# Minibinder replacements against the TNase-like domain of Ribonuclease TUDOR 1

The binder covers a surface of strands and adjoining loops on the TNase-like domain of Arabidopsis thaliana Ribonuclease TUDOR 1, where nonpolar side chains lie among charged ones. All structures and binding outcomes here come from computation, not from experiment.

Target sequence: RRIPAVVEYVLSGHRFKLYIPKITCSIAFSFSGVRCPGRGEPYSEEAISVMRRRIMQRDVEIEVETVDRTGTFLGSMWESRTNVATVLLEAGLAKMQTSFGADRIAEAHLLEQAERSAKNQKLKIWEN

Starting binder, 86 residues: MEEEYRLLRRLLRERDVPEEYVDMIERGLRRVIEERGLSPAQAALNVMKDLARIADETGDERFKRQFRGFLDAVLEFLLRAKERRQ

Computed backbone of the complex, before any changes:
């Protein structure tokens, strides 16, 4: 089930602060099984910039899969019907980090396809 | 407010959450609402965050299996409780 939200902050390429109008509350949110390079690693700042340009302060929809021990909600996000994680994966700015539970990620096949495309083209994270 | 608690209990029971956990979650919710003046939805989020931390720390597989039931019930509760207020 998809929940309308507004992106308040882009904390990293895969972590955000979202406002949920229906319950008048903000949450910490991260992609399930998709991670961008960490602080200080190559392409970390580019991933953040791409996400800020794409979704900052815009309406999105999310689907929650679980919540982690820090209280961060994990799931998937769509903006204008585009699964936002595909933008990063296709550009070589993120990797899938799924192990157990890949079938719990919405549109996993689409994400895998996006990542494979970037790998085959040796983009950014995959340049070597 | 009592209607919302009855709804939460029903949602938890539908997911086979044992009664002792149903009671625990409801008590936590009532405490957060009373102490912090939060809405039922906001209180449920706070309780869920505590449950997620416990599930990670305990290593108890029974609790981890129940945690998914907790999450699903709380998410449905958030959606339905807010709708009744509007």
């Amino acid at each position: 089930r998809r929940i309308p939200a507004v992106v308040e902050y882009v904390l990293s390429g895969h972590r955000f602060k979202l406002y949920i109008p229906k319950i008048t509350c903000s949450i910490a949110f991260s992609f399930s099984g998709v991670r961008c390079p960490g602080r200080g690693e190559p392409y970390s700042e580019e991933a953040i910039s791409v996400m800020r340009r794409r979704i900052m302060q815009r309406d999105v929809e999310i689907e929650v899969e679980t919540v982690d021990r820090t209280g961060t909600f994990l799931g998937s996000m769509w903006e204008s019907r585009t699964n936002v994680a595909t933008v990063l994966l296709e550009a070589g700015l993120a990797k899938m980090q799924t192990s157990f539970g890949a079938d719990r990620i919405a549109e996993a096949h689409l994400l895998e396809q996006a990542e494979r495309s970037a790998k085959n083209q040796k983009l950014k994270i995959w340049e070597n | 407010m009592e209607e919302e608690y009855r709804l939460l209990r029903r949602l938890l029971r539908e997911r086979d959450v044992p009664e002792e956990y149903v009671d625990m979650i409801e008590r936590g919710l009532r405490r957060v609402i009373e102490e912090r003046g939060l809405s039922p939805a906001q209180a449920a989020l706070n309780v869920m965050k505590d449950l997620a931390r416990i599930a990670d720390e305990t290593g108890d597989e029974r609790f981890k299996r129940q945690f998914r039931g907790f999450l699903d019930a709380v998410l449905e509760f958030l959606l339905r409780a807010k709708e009744r207020r509007q």

The binder meets this surface with helices 3 and 4. Each mutant is made from, and compared with, the best design so far, called the incumbent.

## p.Lys82Val

Binder Lys82, in helix 4, lies against target Lys22. With valine, predicted binding is far stronger, and the mutant becomes the incumbent. Val82 keeps that contact, while binder Gln42 gains hydrogen bonds to target Thr24 and the Ile23 backbone, amid other changes along helix 3. Removing a positive charge beside the target's lysine probably helps.

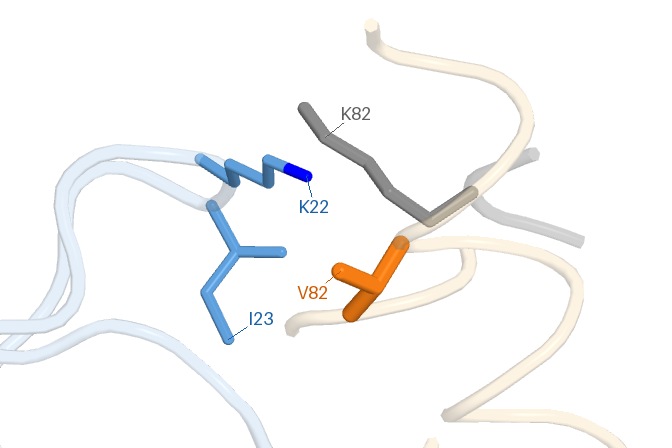
The p.Lys82Val site near target Lys22 and Ile23, with the old binder laid onto the new pose (old side chain gray, new orange, target residues blue). Here and below, any dashes link polar atoms that lie close in one sampled model; the text follows the consensus of the predictions, so the two can differ.

## p.Arg85Ala

Arg85, in the binder's tail, hydrogen-bonds to the backbone of target Lys22. The alanine mutant comes out behind in the prediction and is dropped. Ala85 only grazes Lys22 and the pose shifts, so the short side chain may leave the tail less well anchored in this setting.

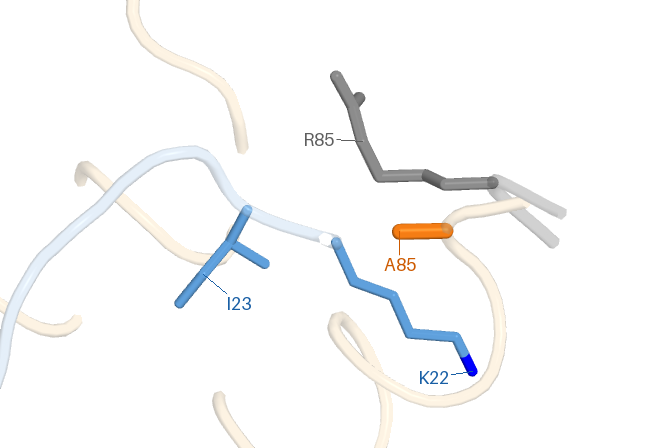
The p.Arg85Ala site beside target Lys22 and Ile23.

## p.Gln42Tyr + p.Met48Ile + p.Lys49Ala

In binder helix 3, Gln42 hydrogen-bonds to target Ile23 and Thr24, Met48 touches target Phe73, and Lys49 meets target Gly71 and Phe73. The modelled interface deteriorates sharply, and the incumbent stays. The binder can no longer be placed reliably, and no single replacement can be blamed.

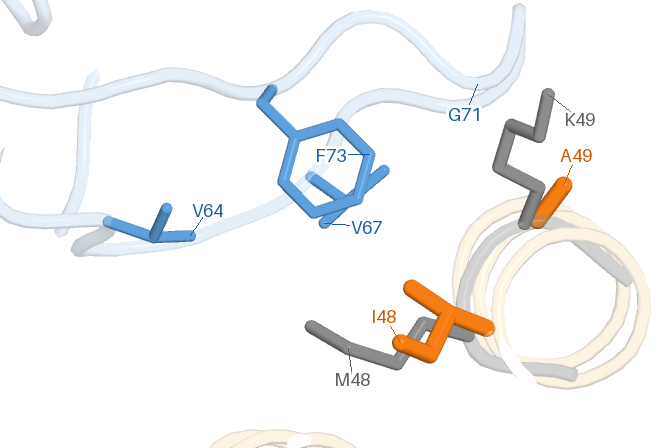
The p.Met48Ile + p.Lys49Ala sites with target Val64, Val67, Gly71 and Phe73.

## p.Arg85Leu

Leucine replaces binder Arg85, which bonds to the backbone of target Lys22. Predicted affinity is essentially unchanged, so arginine remains. In a shifted pose, Leu85 rests against Lys22, suggesting that nonpolar contact can stand in for the hydrogen bond.

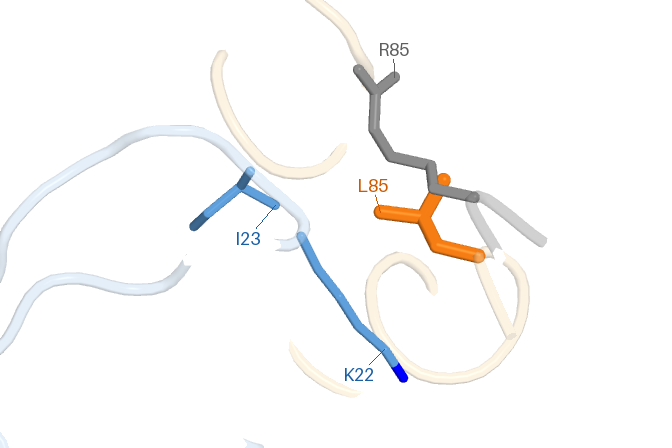
The p.Arg85Leu site with target Lys22 and Ile23.

## p.Gln86Glu

Gln86, at the binder's C terminus, only brushes target Lys22. The glutamate mutant is far less likely to bind, by the model, and is set aside. Glu86 finds no lasting partner, the pose moves, and binder Gln42 loses its hydrogen bonds to the target. Those losses may matter, but the local contacts do not explain the move.

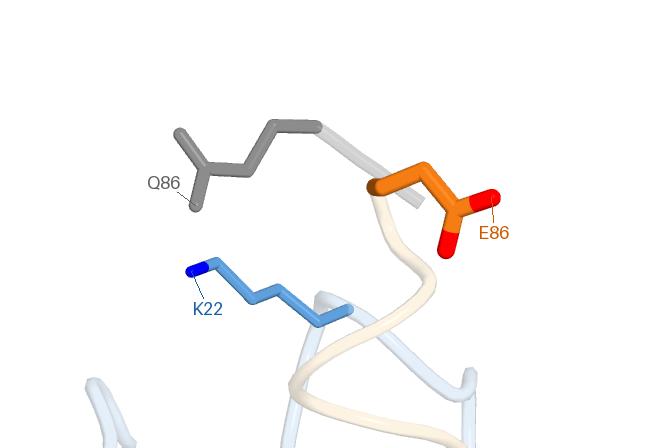
The p.Gln86Glu site and target Lys22.

## p.Leu79Tyr

Binder Leu79, in helix 4, contacts target Ile3. With tyrosine the modelled interface improves slightly, giving a new incumbent. Tyr79 lies against target Arg1 and Ile3 and hydrogen-bonds to the target backbone at Arg1 and Val64. Its ring seems to preserve the nonpolar contact while its hydroxyl adds a polar one.

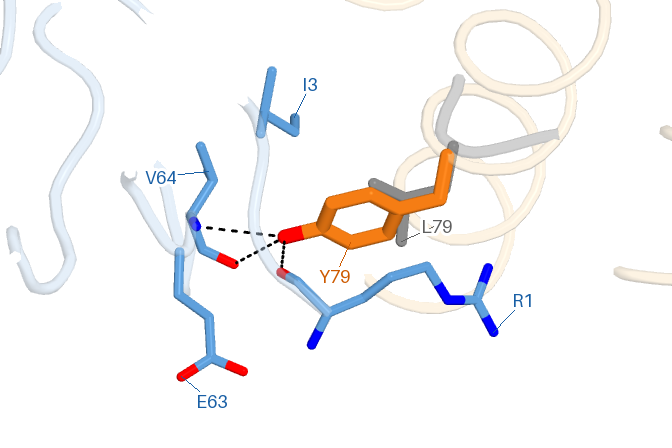
The p.Leu79Tyr site among target Arg1, Ile3, Glu63 and Val64.

## p.Lys49Ala + p.Arg68Trp + p.Tyr79Gln

Binder Lys49 touches target Gly71 and Phe73. In helix 4, binder Arg68 makes a salt bridge and a backbone hydrogen bond with target Glu65, close to target Arg104, and binder Tyr79 engages target Arg1, Ile3 and Val64. Predicted binding is far weaker, and none of the replacements is kept. The model settles on no trustworthy arrangement, and their separate effects remain unknown.

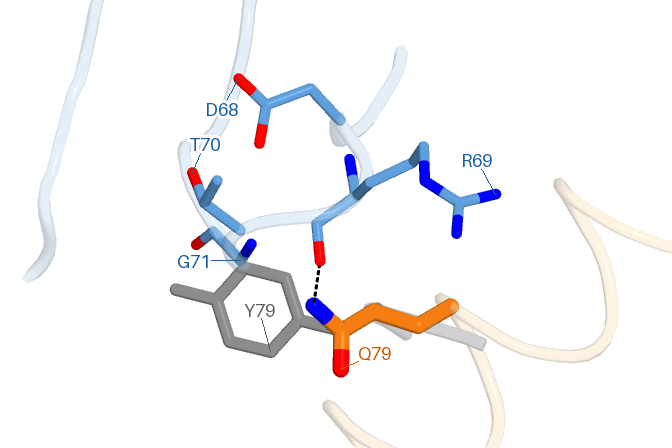
The p.Tyr79Gln site, with the old binder laid onto the new pose and target Asp68, Arg69, Thr70 and Gly71 drawn.

## p.Ala52Lys

Binder Ala52, in helix 3, sits against target Val67. Lysine comes out about level in the prediction and is not adopted. Lys52 also reaches target Asp68, but binder Asp56 loses touch with target Arg69, so gains and losses may cancel.

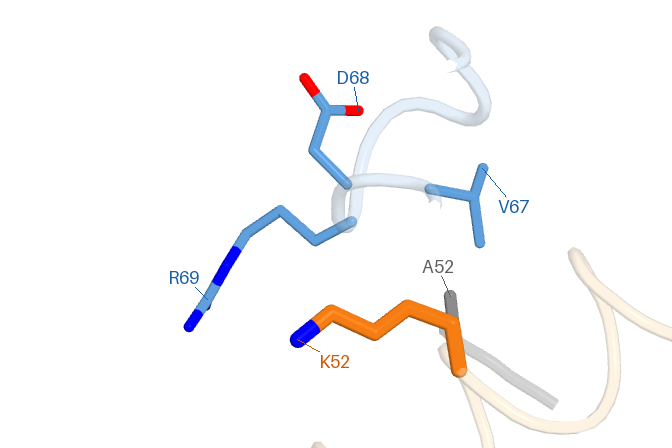
The p.Ala52Lys site with target Val67, Asp68 and Arg69.

## p.Arg80Trp

Binder Arg80, in helix 4, has no consistent contact with the target. Tryptophan leaves predicted binding much the same, and the incumbent stands. Trp80 finds no partner either, which probably explains the tolerance of such different chemistry.

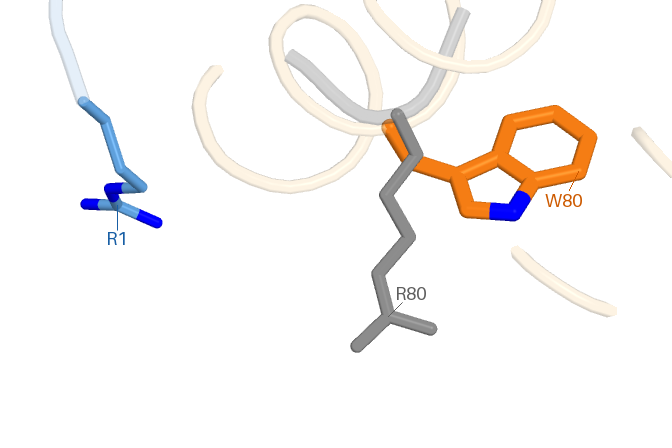
The p.Arg80Trp site and target Arg1.

## p.Met48Tyr

Binder Met48 leans on target Phe73 from helix 3. Predicted affinity is far lower with tyrosine, so methionine stays. No dependable pose emerges to show why, though a rigid ring may not fit where the flexible chain does.

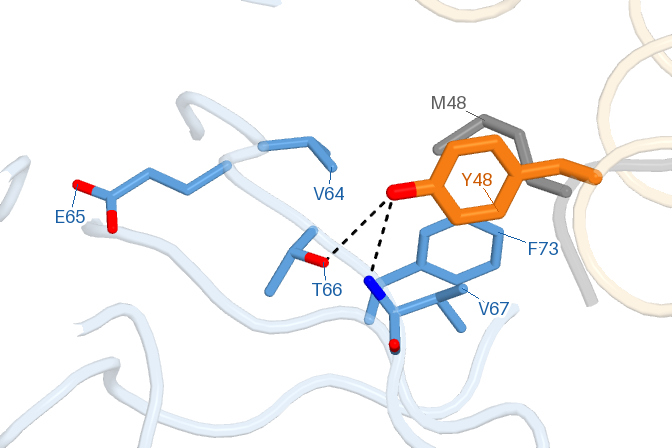
The p.Met48Tyr site with target Val64 through Val67 and Phe73.

## p.Gln42Asp

Binder Gln42 hydrogen-bonds to target Ile23 and Thr24 and touches target Cys25. With aspartate the modelled interface deteriorates, and the mutant is discarded. Asp42 loses those bonds and only skims Cys25. It is probably too short, and unlike an amide its carboxylate cannot donate hydrogen bonds.

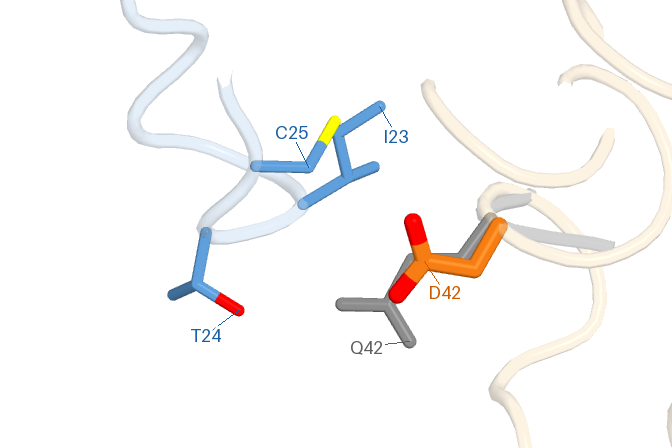
The p.Gln42Asp site beside target Ile23, Thr24 and Cys25.

## p.Val82Ile

Binder Val82 contacts target Lys22. The isoleucine mutant is about as likely to bind, by the model, and valine is retained. Ile82 additionally meets target Ile3 and Ile23, but binder Tyr79 and Arg85 lose hydrogen bonds to the target backbone, perhaps offsetting the wider contact.

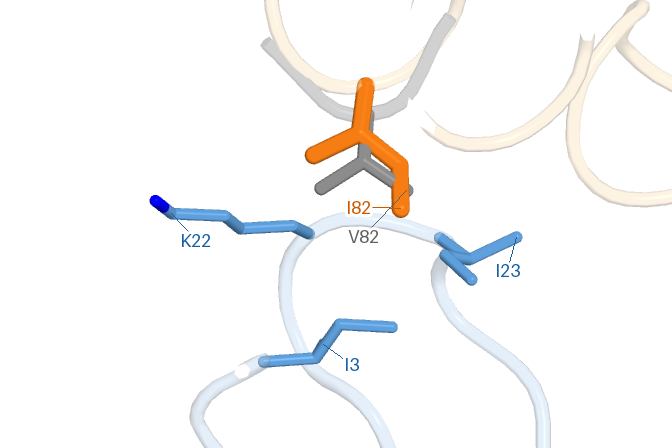
The p.Val82Ile site among target Ile3, Lys22 and Ile23.

## p.Arg85Trp

Tryptophan takes the place of binder Arg85, hydrogen-bond partner of the target's Lys22 backbone. The modelled interface holds roughly steady, as does the choice of incumbent. Trp85 lies along Lys22 and, like leucine, may make up for the missing bond with nonpolar surface.

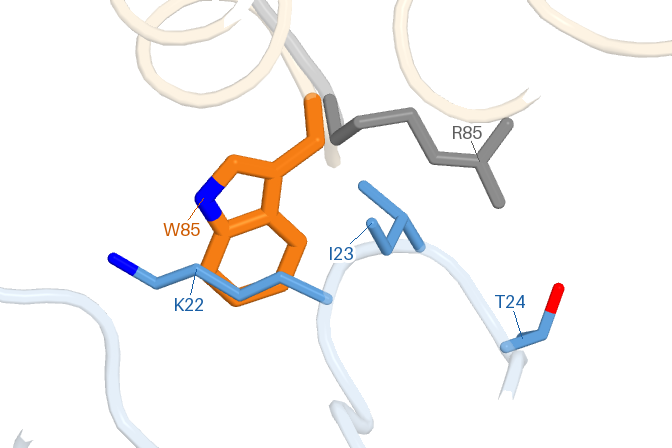
The p.Arg85Trp site with target Lys22, Ile23 and Thr24.

## p.Tyr79Glu

Binder Tyr79 touches target Arg1 and Ile3 and bonds to the target backbone at Arg1 and Val64. Predicted binding is weaker with glutamate, so tyrosine stays. Glu79 holds only Arg1, and binder Glu76 loses its salt bridge to that residue. A complementary charge apparently cannot replace the ring's reach and nonpolar contact.

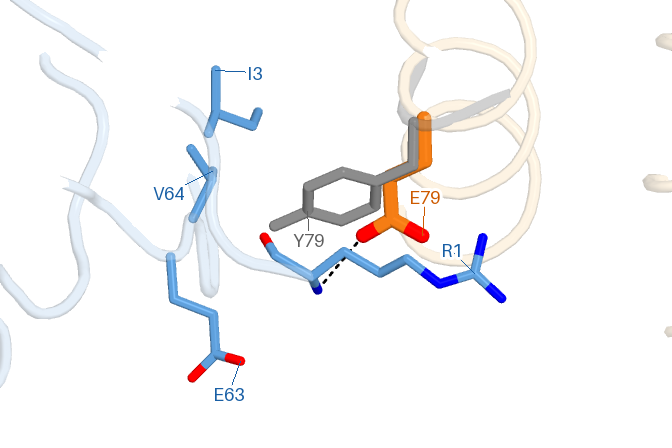
The p.Tyr79Glu site among target Arg1, Ile3, Glu63 and Val64.

## p.Met48Phe

Phenylalanine replaces binder Met48, the neighbour of target Phe73. This mutant comes out far behind in the prediction and is dropped. Phe48 touches more of the target, adding Val64, Thr66 and Val67, yet binder Gln42 loses a hydrogen bond to target Thr24 and binder Lys49 leaves target Phe73. The ring may disturb the seating of helix 3, which would also fit the tyrosine result.

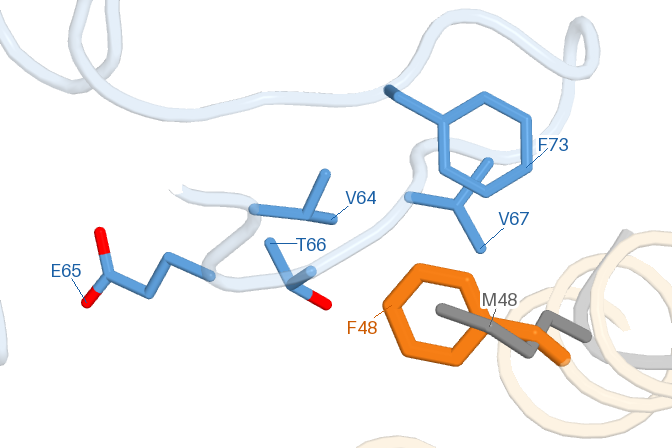
The p.Met48Phe site with target Val64 through Val67 and Phe73.

## p.Met48Leu

Binder Met48, against target Phe73, becomes leucine. Predicted affinity hardly moves, and the incumbent remains. Leu48 keeps the Phe73 contact, and binder Leu45 gains one with target Ile27. An aliphatic side chain of similar size appears to serve equally well.

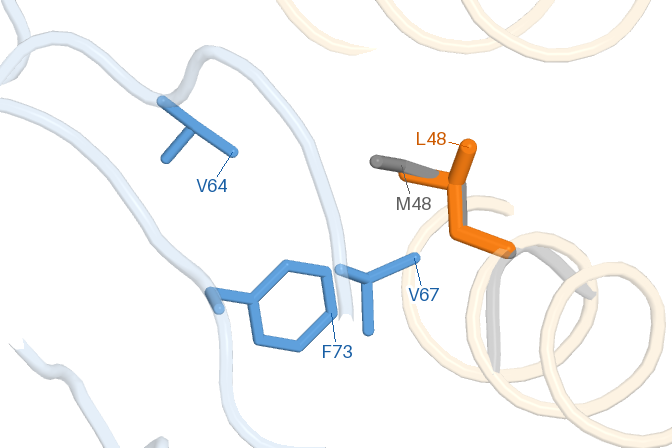
The p.Met48Leu site near target Val64, Val67 and Phe73.

## p.Glu26Asp + p.Met48Leu + p.Arg85Ala

Binder Glu26, in helix 2, has no regular target partner, while binder Met48 touches target Phe73 and binder Arg85 bonds to the backbone of target Lys22. The modelled interface improves slightly, and this mutant becomes the incumbent. Asp26 remains unengaged, Leu48 keeps Phe73, and Ala85 settles against Lys22. Binder Val82 gains contact with target Ile3 and uses its own backbone to hydrogen-bond to Lys22, possibly compensating for the arginine. Alone, p.Met48Leu is neutral and p.Arg85Ala is unfavourable in an earlier incumbent, so no single replacement earns the credit.

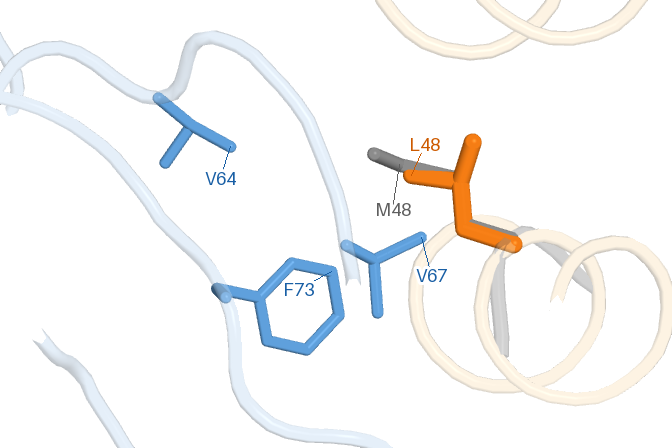
The p.Met48Leu site of the combined mutant, with target Val64, Val67 and Phe73.

## The design with p.Glu26Asp + p.Met48Leu + p.Leu79Tyr + p.Lys82Val + p.Arg85Ala

This incumbent is the best design overall. Its interface is modelled with confidence, and its predicted binding is far stronger than that of the starting binder, with p.Lys82Val providing the largest step.

Its sequence: MEEEYRLLRRLLRERDVPEEYVDMIDRGLRRVIEERGLSPAQAALNVLKDLARIADETGDERFKRQFRGFLDAVLEFLYRAVERAQ

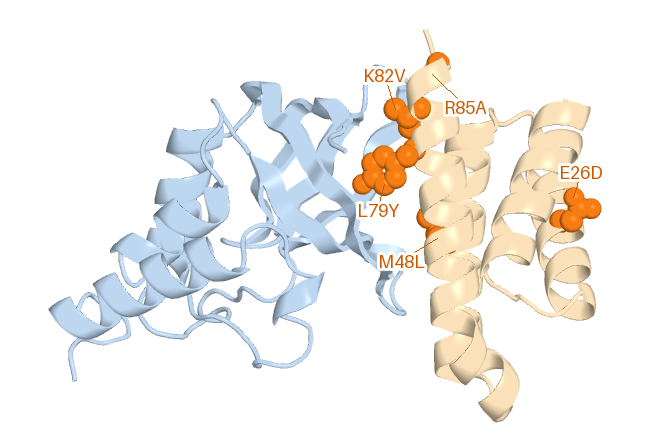
The whole final complex, with the target pale blue, the binder pale orange and side chains that differ from the start as orange spheres.

## What the predictions favor on this target

In binder helix 3, the predictions favor glutamine at position 42, long enough to hydrogen-bond to target Ile23 and Thr24, and methionine or leucine at 48 against target Phe73. Binder Leu45 and Lys49 share that aromatic partner, although neither is tested alone.

In helix 4, they favor valine or isoleucine at 82 beside target Lys22 and, by a small margin over leucine, tyrosine at 79 to span target Arg1, Ile3 and the Val64 backbone. Binder Leu71 and Leu75 cover target Thr66 and Val64, and binder Asp72 and Glu76 form salt bridges with target Arg104 and Arg1, respectively, though these positions are never varied. Binder positions 52 and 80 tolerate the replacements tried, and 85 accepts arginine, leucine or tryptophan, with alanine depending on context.

The binder choices to avoid, by the model, are an aromatic ring at 48, lysine at 82, aspartate at 42, and glutamate at 79 or 86.